# Fitting a minibinder to a Pol polyprotein surface

The starting design is an 88-residue minibinder that rests its first and third helices against a largely helical target. The target sequence comes from the retrovirus-related Pol polyprotein from transposon TNT 1-94 of Austropuccinia psidii MF-1.

Target: MFNRKARIWSKFQKLMYDDSLKDFIENTQKCLNDISAVGIAVEEDILAFSILTKLPEEFHFLIEKATLNAETQGNPNTILNVLHEAALKEEALSMDNTRSLVIKKDNFP

Starting design: DDDDDDDDDEFLRSFLYETLKRVLKILDKRVQRIKAKNDGDDDDDDLLEDAKEIKKEVRRAISSDASADELKAVFYRLVDVFVRLIRH

Predicted complex (target, then binder):
Amino acid sequence: MFNRKARIWSKFQKLMYDDSLKDFIENTQKCLNDISAVGIAVEEDILAFSILTKLPEEFHFLIEKATLNAETQGNPNTILNVLHEAALKEEALSMDNTRSLVIKKDNFP
Amino acid sequence: DDDDDDDDDEFLRSFLYETLKRVLKILDKRVQRIKAKNDGDDDDDDLLEDAKEIKKEVRRAISSDASADELKAVFYRLVDVFVRLIRH
């Protein structure tokens, strides 16, 4: 039991973005489910912000968007929904454009 | 719960250590970007000074035996500065 809590925390702490926002969202959701299942108590707003800070710079506009809304800032599942929507848009854009470095942060409302 | 607050407190402290370290890396990059841009705006000067100050607070908290409450306080101050840097 104590080993399971430590293992789940280590997995979440080591979780990183590796060029697939879809994989990141899926892996993060699995970690959140595990954290809840073993009863690890952590404030939701701290957890939500930690998830956002694992993302590379190109997604940091989502941090700004998410933190403009206090409800979004404090809720990990809402954060994952925002990331999921961004992943769908990025896949659509990537199919038309070479996935170059220039993603303008202001292009989406 | 059987095991009291101790296990949860230790996990929270570990979580905050890792999050604060990661945010410092991002903060440093944003600060360098703002300095290279050299807007000369009064708001930029205040933001850069706030970033300098919070960086000191985070480093001190990470290098000390800070409590979960102290780490949370630093975390929330960091979030305020970080959001302003990201928005810039």
């Amino acid at each position: 039991m104590f080993n399971r809590k430590a293992r789940i925390w280590s997995k979440f702490q080591k979780l990183m973005y590796d060029d697939s926002l879809k994989d990141f969202i899926e892996n993060t959701q699995k970690c959140l489910n595990d954290i809840s299942a073993v009863g690890i108590a952590v404030e939701e707003d701290i957890l939500a912000f930690s998830i956002l800070t694992k993302l590379p710079e190109e997604f940091h506009f989502l941090i700004e968007k998410a933190t403009l809304n206090a409800e979004t800032q404090g809720n990990p599942n809402t954060i994952l929904n925002v990331l999921h929507e961004a992943a769908l848009k990025e896949e659509a854009l990537s199919m038309d454009n070479t996935r170059s470095l220039v993603i303008k942060k202001d292009n989406f409302p | 719960d059987d095991d009291d607050d101790d296990d949860d407190d230790e996990f929270l402290r570990s979580f905050l250590y890792e999050t604060l370290k990661r945010v410092l890396k991002i903060l440093d990059k944003r600060v360098q970007r703002i300095k290279a841009k050299n807007d000369g705006d009064d708001d930029d000067d205040d933001l850069l000074e706030d970033a300098k100050e919070i960086k000191k607070e985070v480093r001190r908290a990470i290098s000390s035996d800070a409590s979960a409450d102290e780490l949370k306080a630093v975390f929330y101050r960091l979030v305020d500065v970080f959001v302003r840097l990201i928005r810039h």

Binder helix 1 runs from the target's W9 past S50 and T53 to E57, while helix 3 lies along the target's D45, I46, F49 and I63. All structures and binding changes here are computed, not measured. Each design is compared with the baseline, the best design so far, and substitutions always refer to the binder.

## Helix 1 and the patch around target I46

In helix 1, D8 grazes target K5 and L16 packs on target I46. In helix 3, Y76 hydrogen-bonds to target D45 and rests on I46, while R87 brushes target E64. Does D8R+L16I+Y76F+R87Y strengthen, weaken or preserve binding?

It weakens it greatly, by this estimate, and no reliable pose emerges. Losing the tyrosine hydroxyl or placing arginine near target K5 could contribute, but the four substitutions cannot be separated.

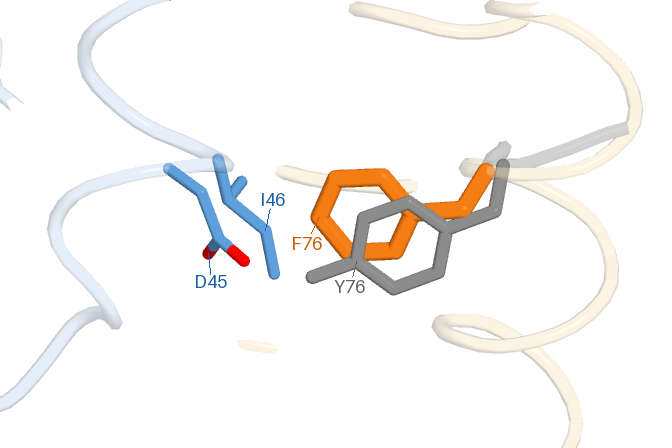
Y76F beside target D45 and I46, with the old side chain gray, the new one orange and target residues blue. The close-ups each come from a single predicted structure, whose polar contacts are dashed; the text follows the consensus of the predictions, so the two can differ.

R22, in helix 1, hydrogen-bonds to target S50 and T53 and lies against the like-charged K54. Would swapping in R22M improve the baseline?

No, it is a predicted setback. Methionine packs on target T53 but makes no hydrogen bonds, which here probably outweighs any relief from charge repulsion.

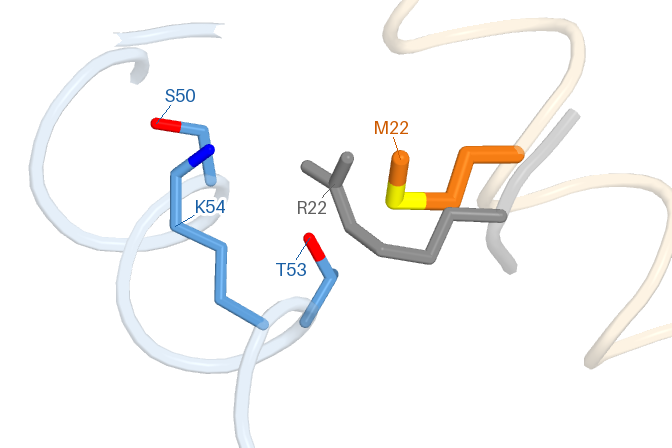
R22M with target S50, T53 and K54.

Earlier in helix 1, F11 packs on target K5, A6 and W9, while D8 and L12 only skim target K5 and V42, respectively. With R22's hydrogen bonds also at stake, how does predicted affinity respond to D8E+F11Y+L12M+R22Y?

It holds about steady. The longer E8 forms a salt bridge with target K5, Y11 keeps its predecessor's contacts, and M12 packs on target W9 and V42. Y22 hardly reaches the target, so gains and losses may cancel.

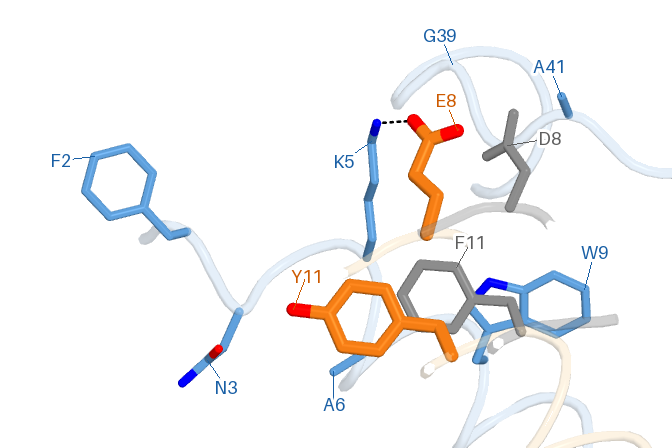
F11Y and D8E near target K5, A6 and W9.

What does F11M+L16Q do to complex formation, given that F11 covers target W9 and L16 meets target I46?

Complex formation is predicted to be disfavored. M11 retains the contacts, but Q16 only grazes target I46, and binder Y76 loses it. A polar amide plausibly suits this hydrophobic spot poorly.

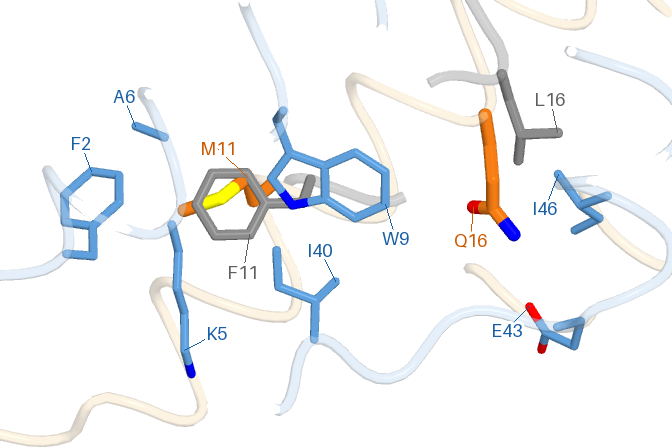
F11M and L16Q with target K5, A6, W9 and I46.

Besides R22 and Y76 with their hydrogen bonds, the binder has R33 in helix 1 pairing with target E57, and F75 in helix 3 packing on target I46 and F49. Does R22F+R33H+F75H+Y76F leave binding unchanged?

No, predicted binding drops sharply, leaving no dependable pose. Removing several polar links while making a hydrophobic contact more polar may be too much at once.

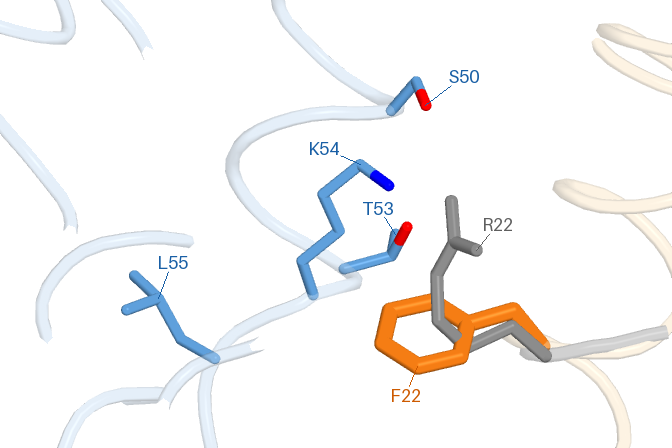
R22F, laid onto the earlier design's pose, with target S50, T53, K54 and L55.

I26 in helix 1 packs on target T53 and H60, and K72 in helix 3 touches target I46 and forms a salt bridge with E43. How would an I26S+K72L version compare?

Its expected affinity is lower, and its placement is uncertain. Serine offers less packing surface and leucine cannot pair with an acid, so either might be responsible.

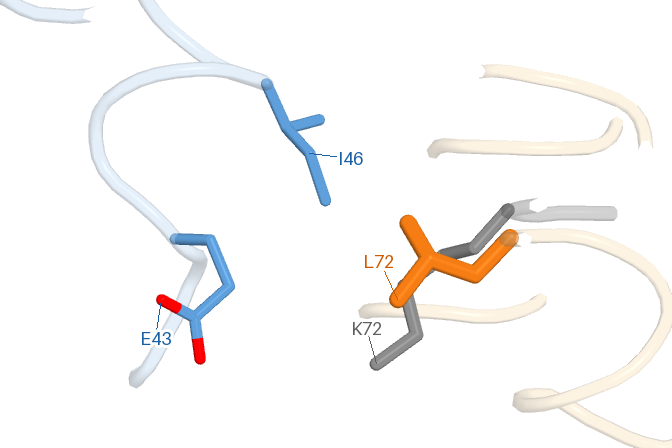
K72L beside target E43 and I46.

F15, in helix 1, packs on target W9, F12, I46, L47 and S50. Does F15A strengthen, weaken or preserve binding?

It roughly preserves it, by this estimate. Alanine keeps only the contact with target W9, but binder S14 now hydrogen-bonds to that tryptophan and binder F11 reaches target I40. These adjustments may compensate for the missing ring.

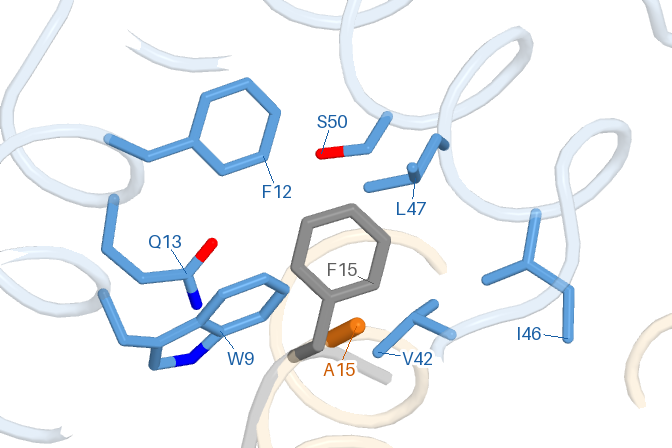
F15A among target W9, F12, I46, L47 and S50.

D3 sits in a loop with no lasting target contact, and E18 in helix 1 rests on target Q13. Would D3S+E18F be an improvement?

No, it is predicted to be a lateral change. S3 stays free and F18 still meets target Q13, where a ring apparently offers little advantage. Binder R22 loses a hydrogen bond to target T53.

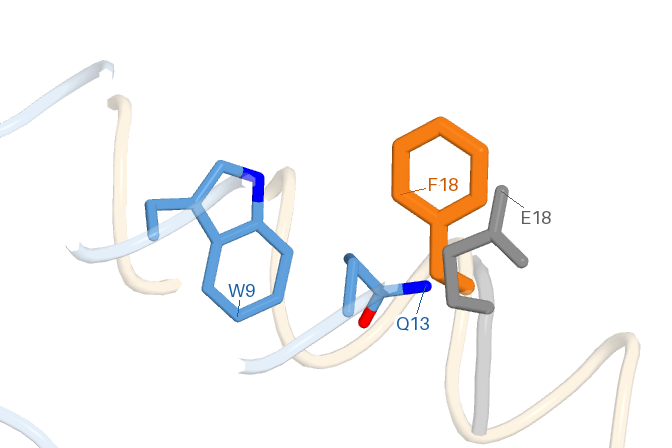
E18F with target W9 and Q13.

D8 has only a light touch on target K5, whereas Y76 engages target D45 and I46. What happens to predicted affinity with D8Y+Y76V?

It falls. Y8 packs on target K5 and W9, but V76 makes no steady contact. Valine is short and cannot hydrogen-bond to the aspartate, a loss the new packing seemingly fails to repay.

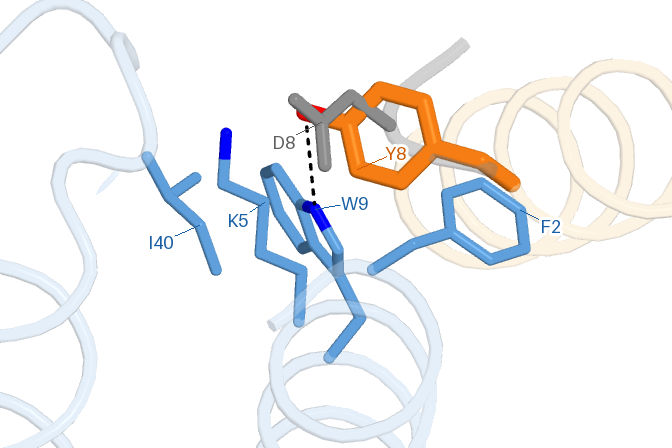
D8Y with target K5 and W9, the old binder laid onto the new pose.

## The surface around target H60 and T67

F82, late in helix 3, packs on target F49 and I63. What is the outcome of F82Y for complex formation?

Complex formation is predicted to be favored, and this design becomes the baseline. Tyrosine keeps the contact with target F49 and reaches T67, which binder I86 now touches too. A ring with a polar tip may suit this border between hydrophobic and polar surface, though no new hydrogen bond appears.

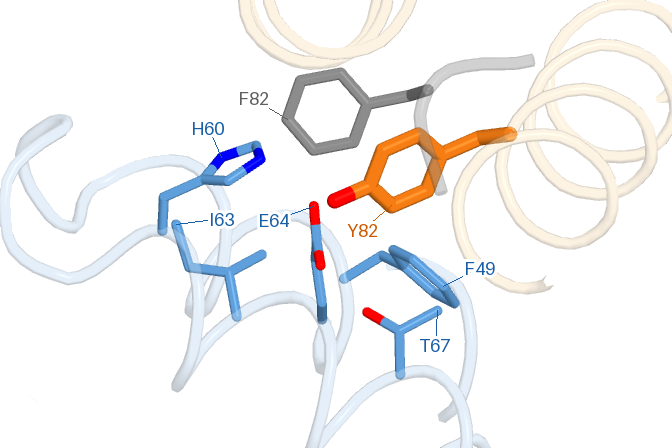
F82Y with target F49, I63 and T67.

In helix 1, D4 and S14 brush target N3 and Q13, respectively, and K29 forms a salt bridge with target E57. Y76 still bonds to target D45. Does D4N+S14P+K29E+Y76L leave binding unchanged?

No, predicted binding goes down. E29 faces a like charge in target E57, and L76 touches target D45 without a hydrogen bond. Proline may also strain helix 1, so there are several possible causes.

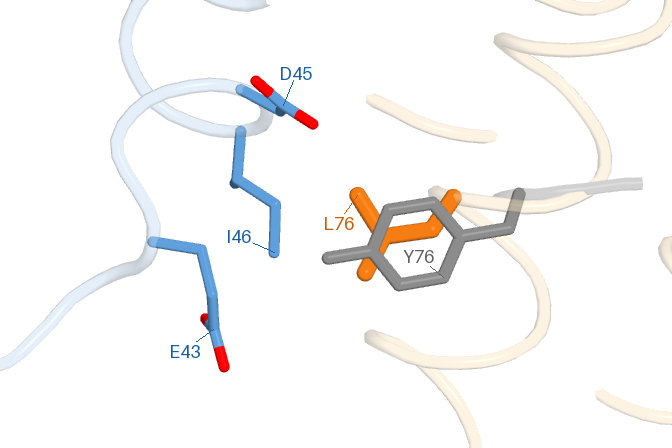
Y76L near target E43, D45 and I46.

In this baseline, I26 only lightly touches target T53, H60 and I63. How would the affinity of an I26M version compare?

It is modelled as lower. Methionine packs on target T53 and H60, but binder K29 loses its salt bridge and binder I86 leaves target T67 and L68. The longer side chain may unsettle its neighbors.

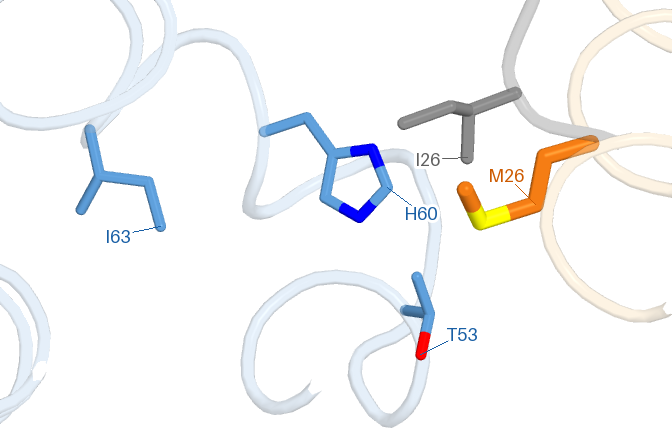
I26M with target T53, H60 and I63.

K29 pairs with target E57, while V83 in helix 3 skims target T67 and L68. Does K29Y+V83R strengthen, weaken or preserve binding?

It strengthens it, by this estimate, and both substitutions join the baseline. Y29 packs on target H60 and hydrogen-bonds to it, R83 packs on target T67, and binder I26 gains target F49. Longer reach at either position could explain the gain.

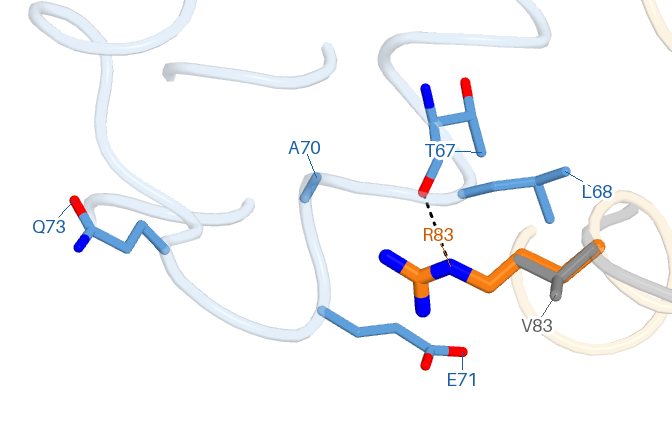
V83R near target T67 and L68.

L12 now packs on target W9 and V42, while R22 touches target M16 and K54 and hydrogen-bonds to T53. Would moving to L12Y+R22Y improve matters?

No, the prediction is a setback. Y12 hydrogen-bonds to target E43 and Y22 to the backbone of target L55, yet binder I26 and K72 lose packing on target F49 and E43, respectively. Two bulky rings may disturb the fit more than their bonds help it.

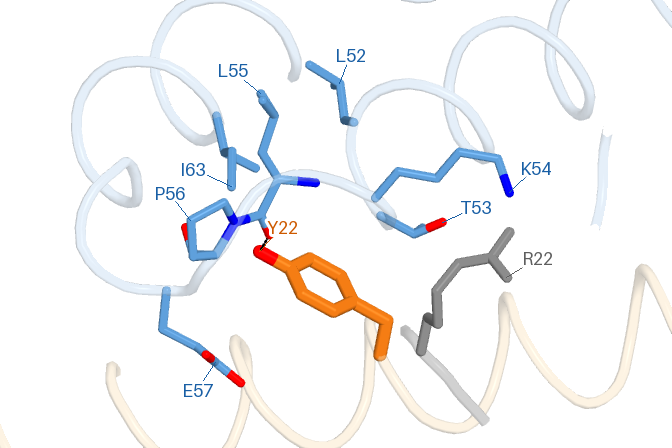
R22Y with target T53, K54, L55 and I63.

## The W9 patch and the target's acidic edges

F11 packs on target A6 and W9, Y29 bonds to target H60, and Y76 bonds to target D45. S67 lies in a loop without steady target contact. How does F11M+Y29S+S67T+Y76R change predicted affinity?

It rises, and all four substitutions are carried forward. R76 forms a salt bridge with target D45 while still packing on I46, and S29 hydrogen-bonds to target E57. M11 keeps the old contacts and T67 stays free. Charge pairing at 76 is an appealing explanation, but no design isolates it.

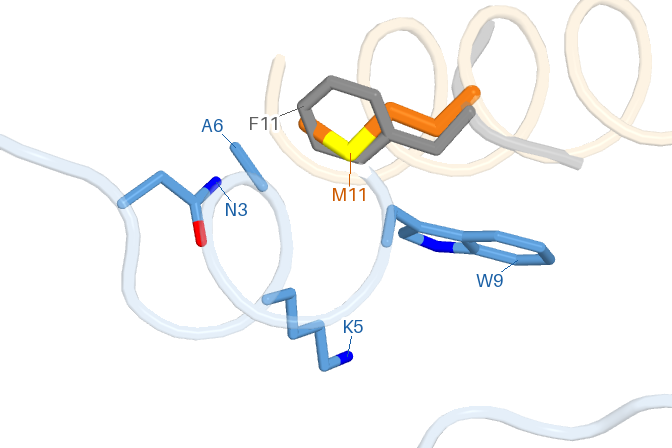
F11M with target N3, K5, A6 and W9.

F15 now packs on target W9, F12, Q13 and S50, and R33 touches target H60 and pairs with E64. At the end of helix 3, I86 meets target E64, T67 and L68, and R87 meets L68. What does F15A+R33Q+I86L+R87K do to complex formation?

It is predicted to be strongly disfavored. L86 and K87 keep their contacts, but A15 touches only target W9 and Q33 disengages. Weakening two distant parts of helix 1 together is the likely cost.

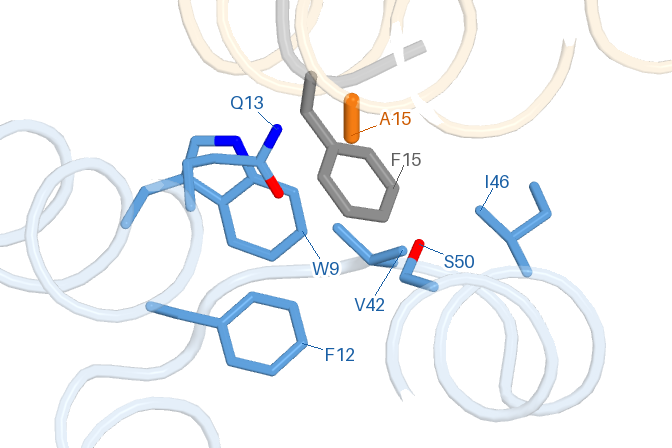
F15A with target W9, F12, Q13 and S50.

F15 spans that same patch, and I26 packs on target T53 and I63. Does F15A+I26L leave binding unchanged?

No, computed binding goes down. A15 retains only target W9 and L26 only target I63, while binder Y82 loses target F49. Since F15A alone was tolerated in the starting design, either I26L is costly or this baseline depends more on the ring.

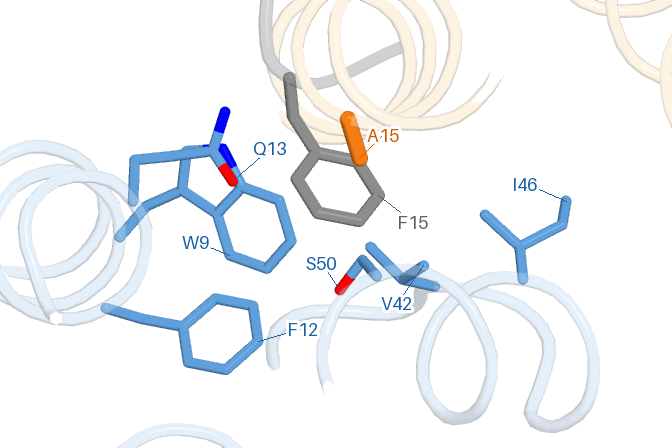
F15A near target W9, F12, I46 and S50.

In helix 1, R22 packs on target M16 and T53, and V23 on target F49. In helix 3, K72 and R76 pair with target E43 and D45, respectively. How would an R22Q+V23T+K72R+R76E version compare?

Its predicted affinity is much lower, and the pose shifts. Q22 keeps target T53, T23 keeps F49, and R72 bridges both target acids, but E76 loses steady contact. Placing a negative charge by target D45 is a plausible contributor.

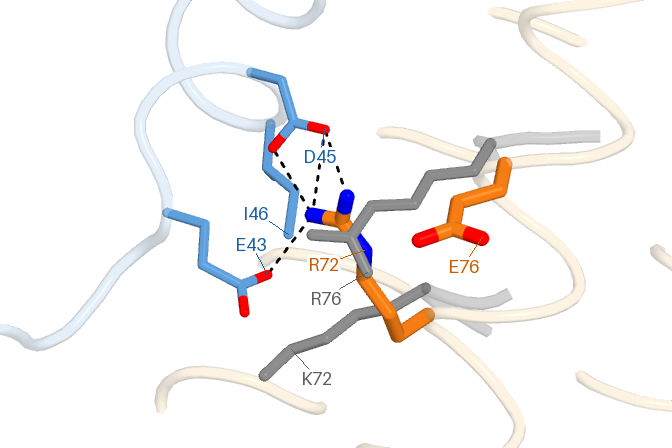
K72R and R76E with target E43, D45 and I46.

R33 rests on target H60 and pairs with E64, while R59 in helix 2 has no lasting target contact. Does R33K+R59Q strengthen, weaken or preserve binding?

It weakens it, by this estimate. K33 only grazes target E64, and Q59 remains free. Lysine keeps the charge but probably lacks the reach and broad, flat tip that let arginine engage both target residues.

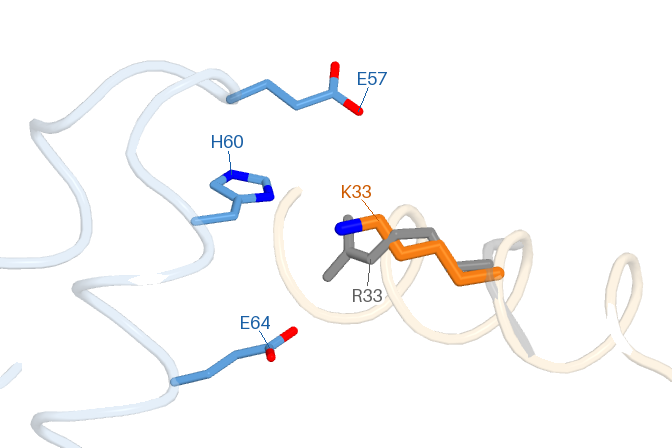
R33K with target E57, H60 and E64.

## What this target wants

The best design overall differs from the start by F11M+K29S+S67T+Y76R+F82Y+V83R. Its predicted binding is far better, and its interface is modelled with confidence.

Final design: DDDDDDDDDEMLRSFLYETLKRVLKILDSRVQRIKAKNDGDDDDDDLLEDAKEIKKEVRRAISSDATADELKAVFRRLVDVYRRLIRH

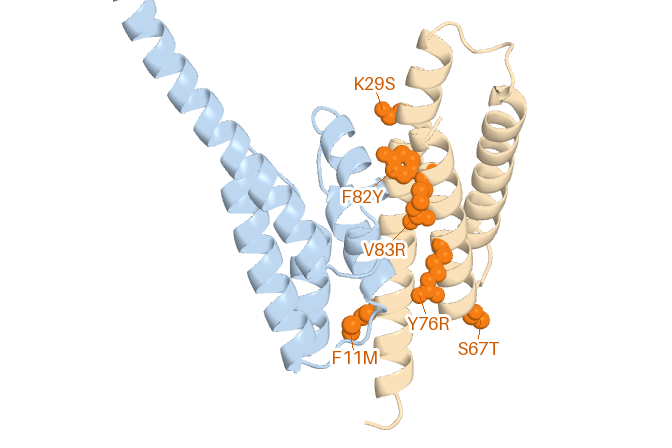
The final complex, with the target pale blue, the binder pale orange and side chains that differ from the start as orange spheres.

The predictions favor a hydrophobic center flanked by complementary charges. Binder V23, F75, V79 and Y82 cover target F49, and I86 packs against target T67 and L68. Tyrosine at 82 is the only gain traced to a single substitution. Around target W9, the favored design uses hydrophobic M11, L12 and F15, although the ring at 15 was dispensable in the starting design.

At the acidic edges, the predictions favor long, positive side chains: binder K72 for target E43, R76 for D45, and R30 and R33 for E64. Binder D8 supplies the opposite pairing with target K5. Position 29 accommodates a hydrogen-bonding tyrosine or serine, while arginine at 22 and isoleucine at 26, beside target T53, were never bettered.

They argue against methionine at 22 or 26. Less certainly, because the substitutions came in groups, they discourage acids at 29 or 76, nonpolar side chains at 72 or 76, glutamine at 16, and shortening R33.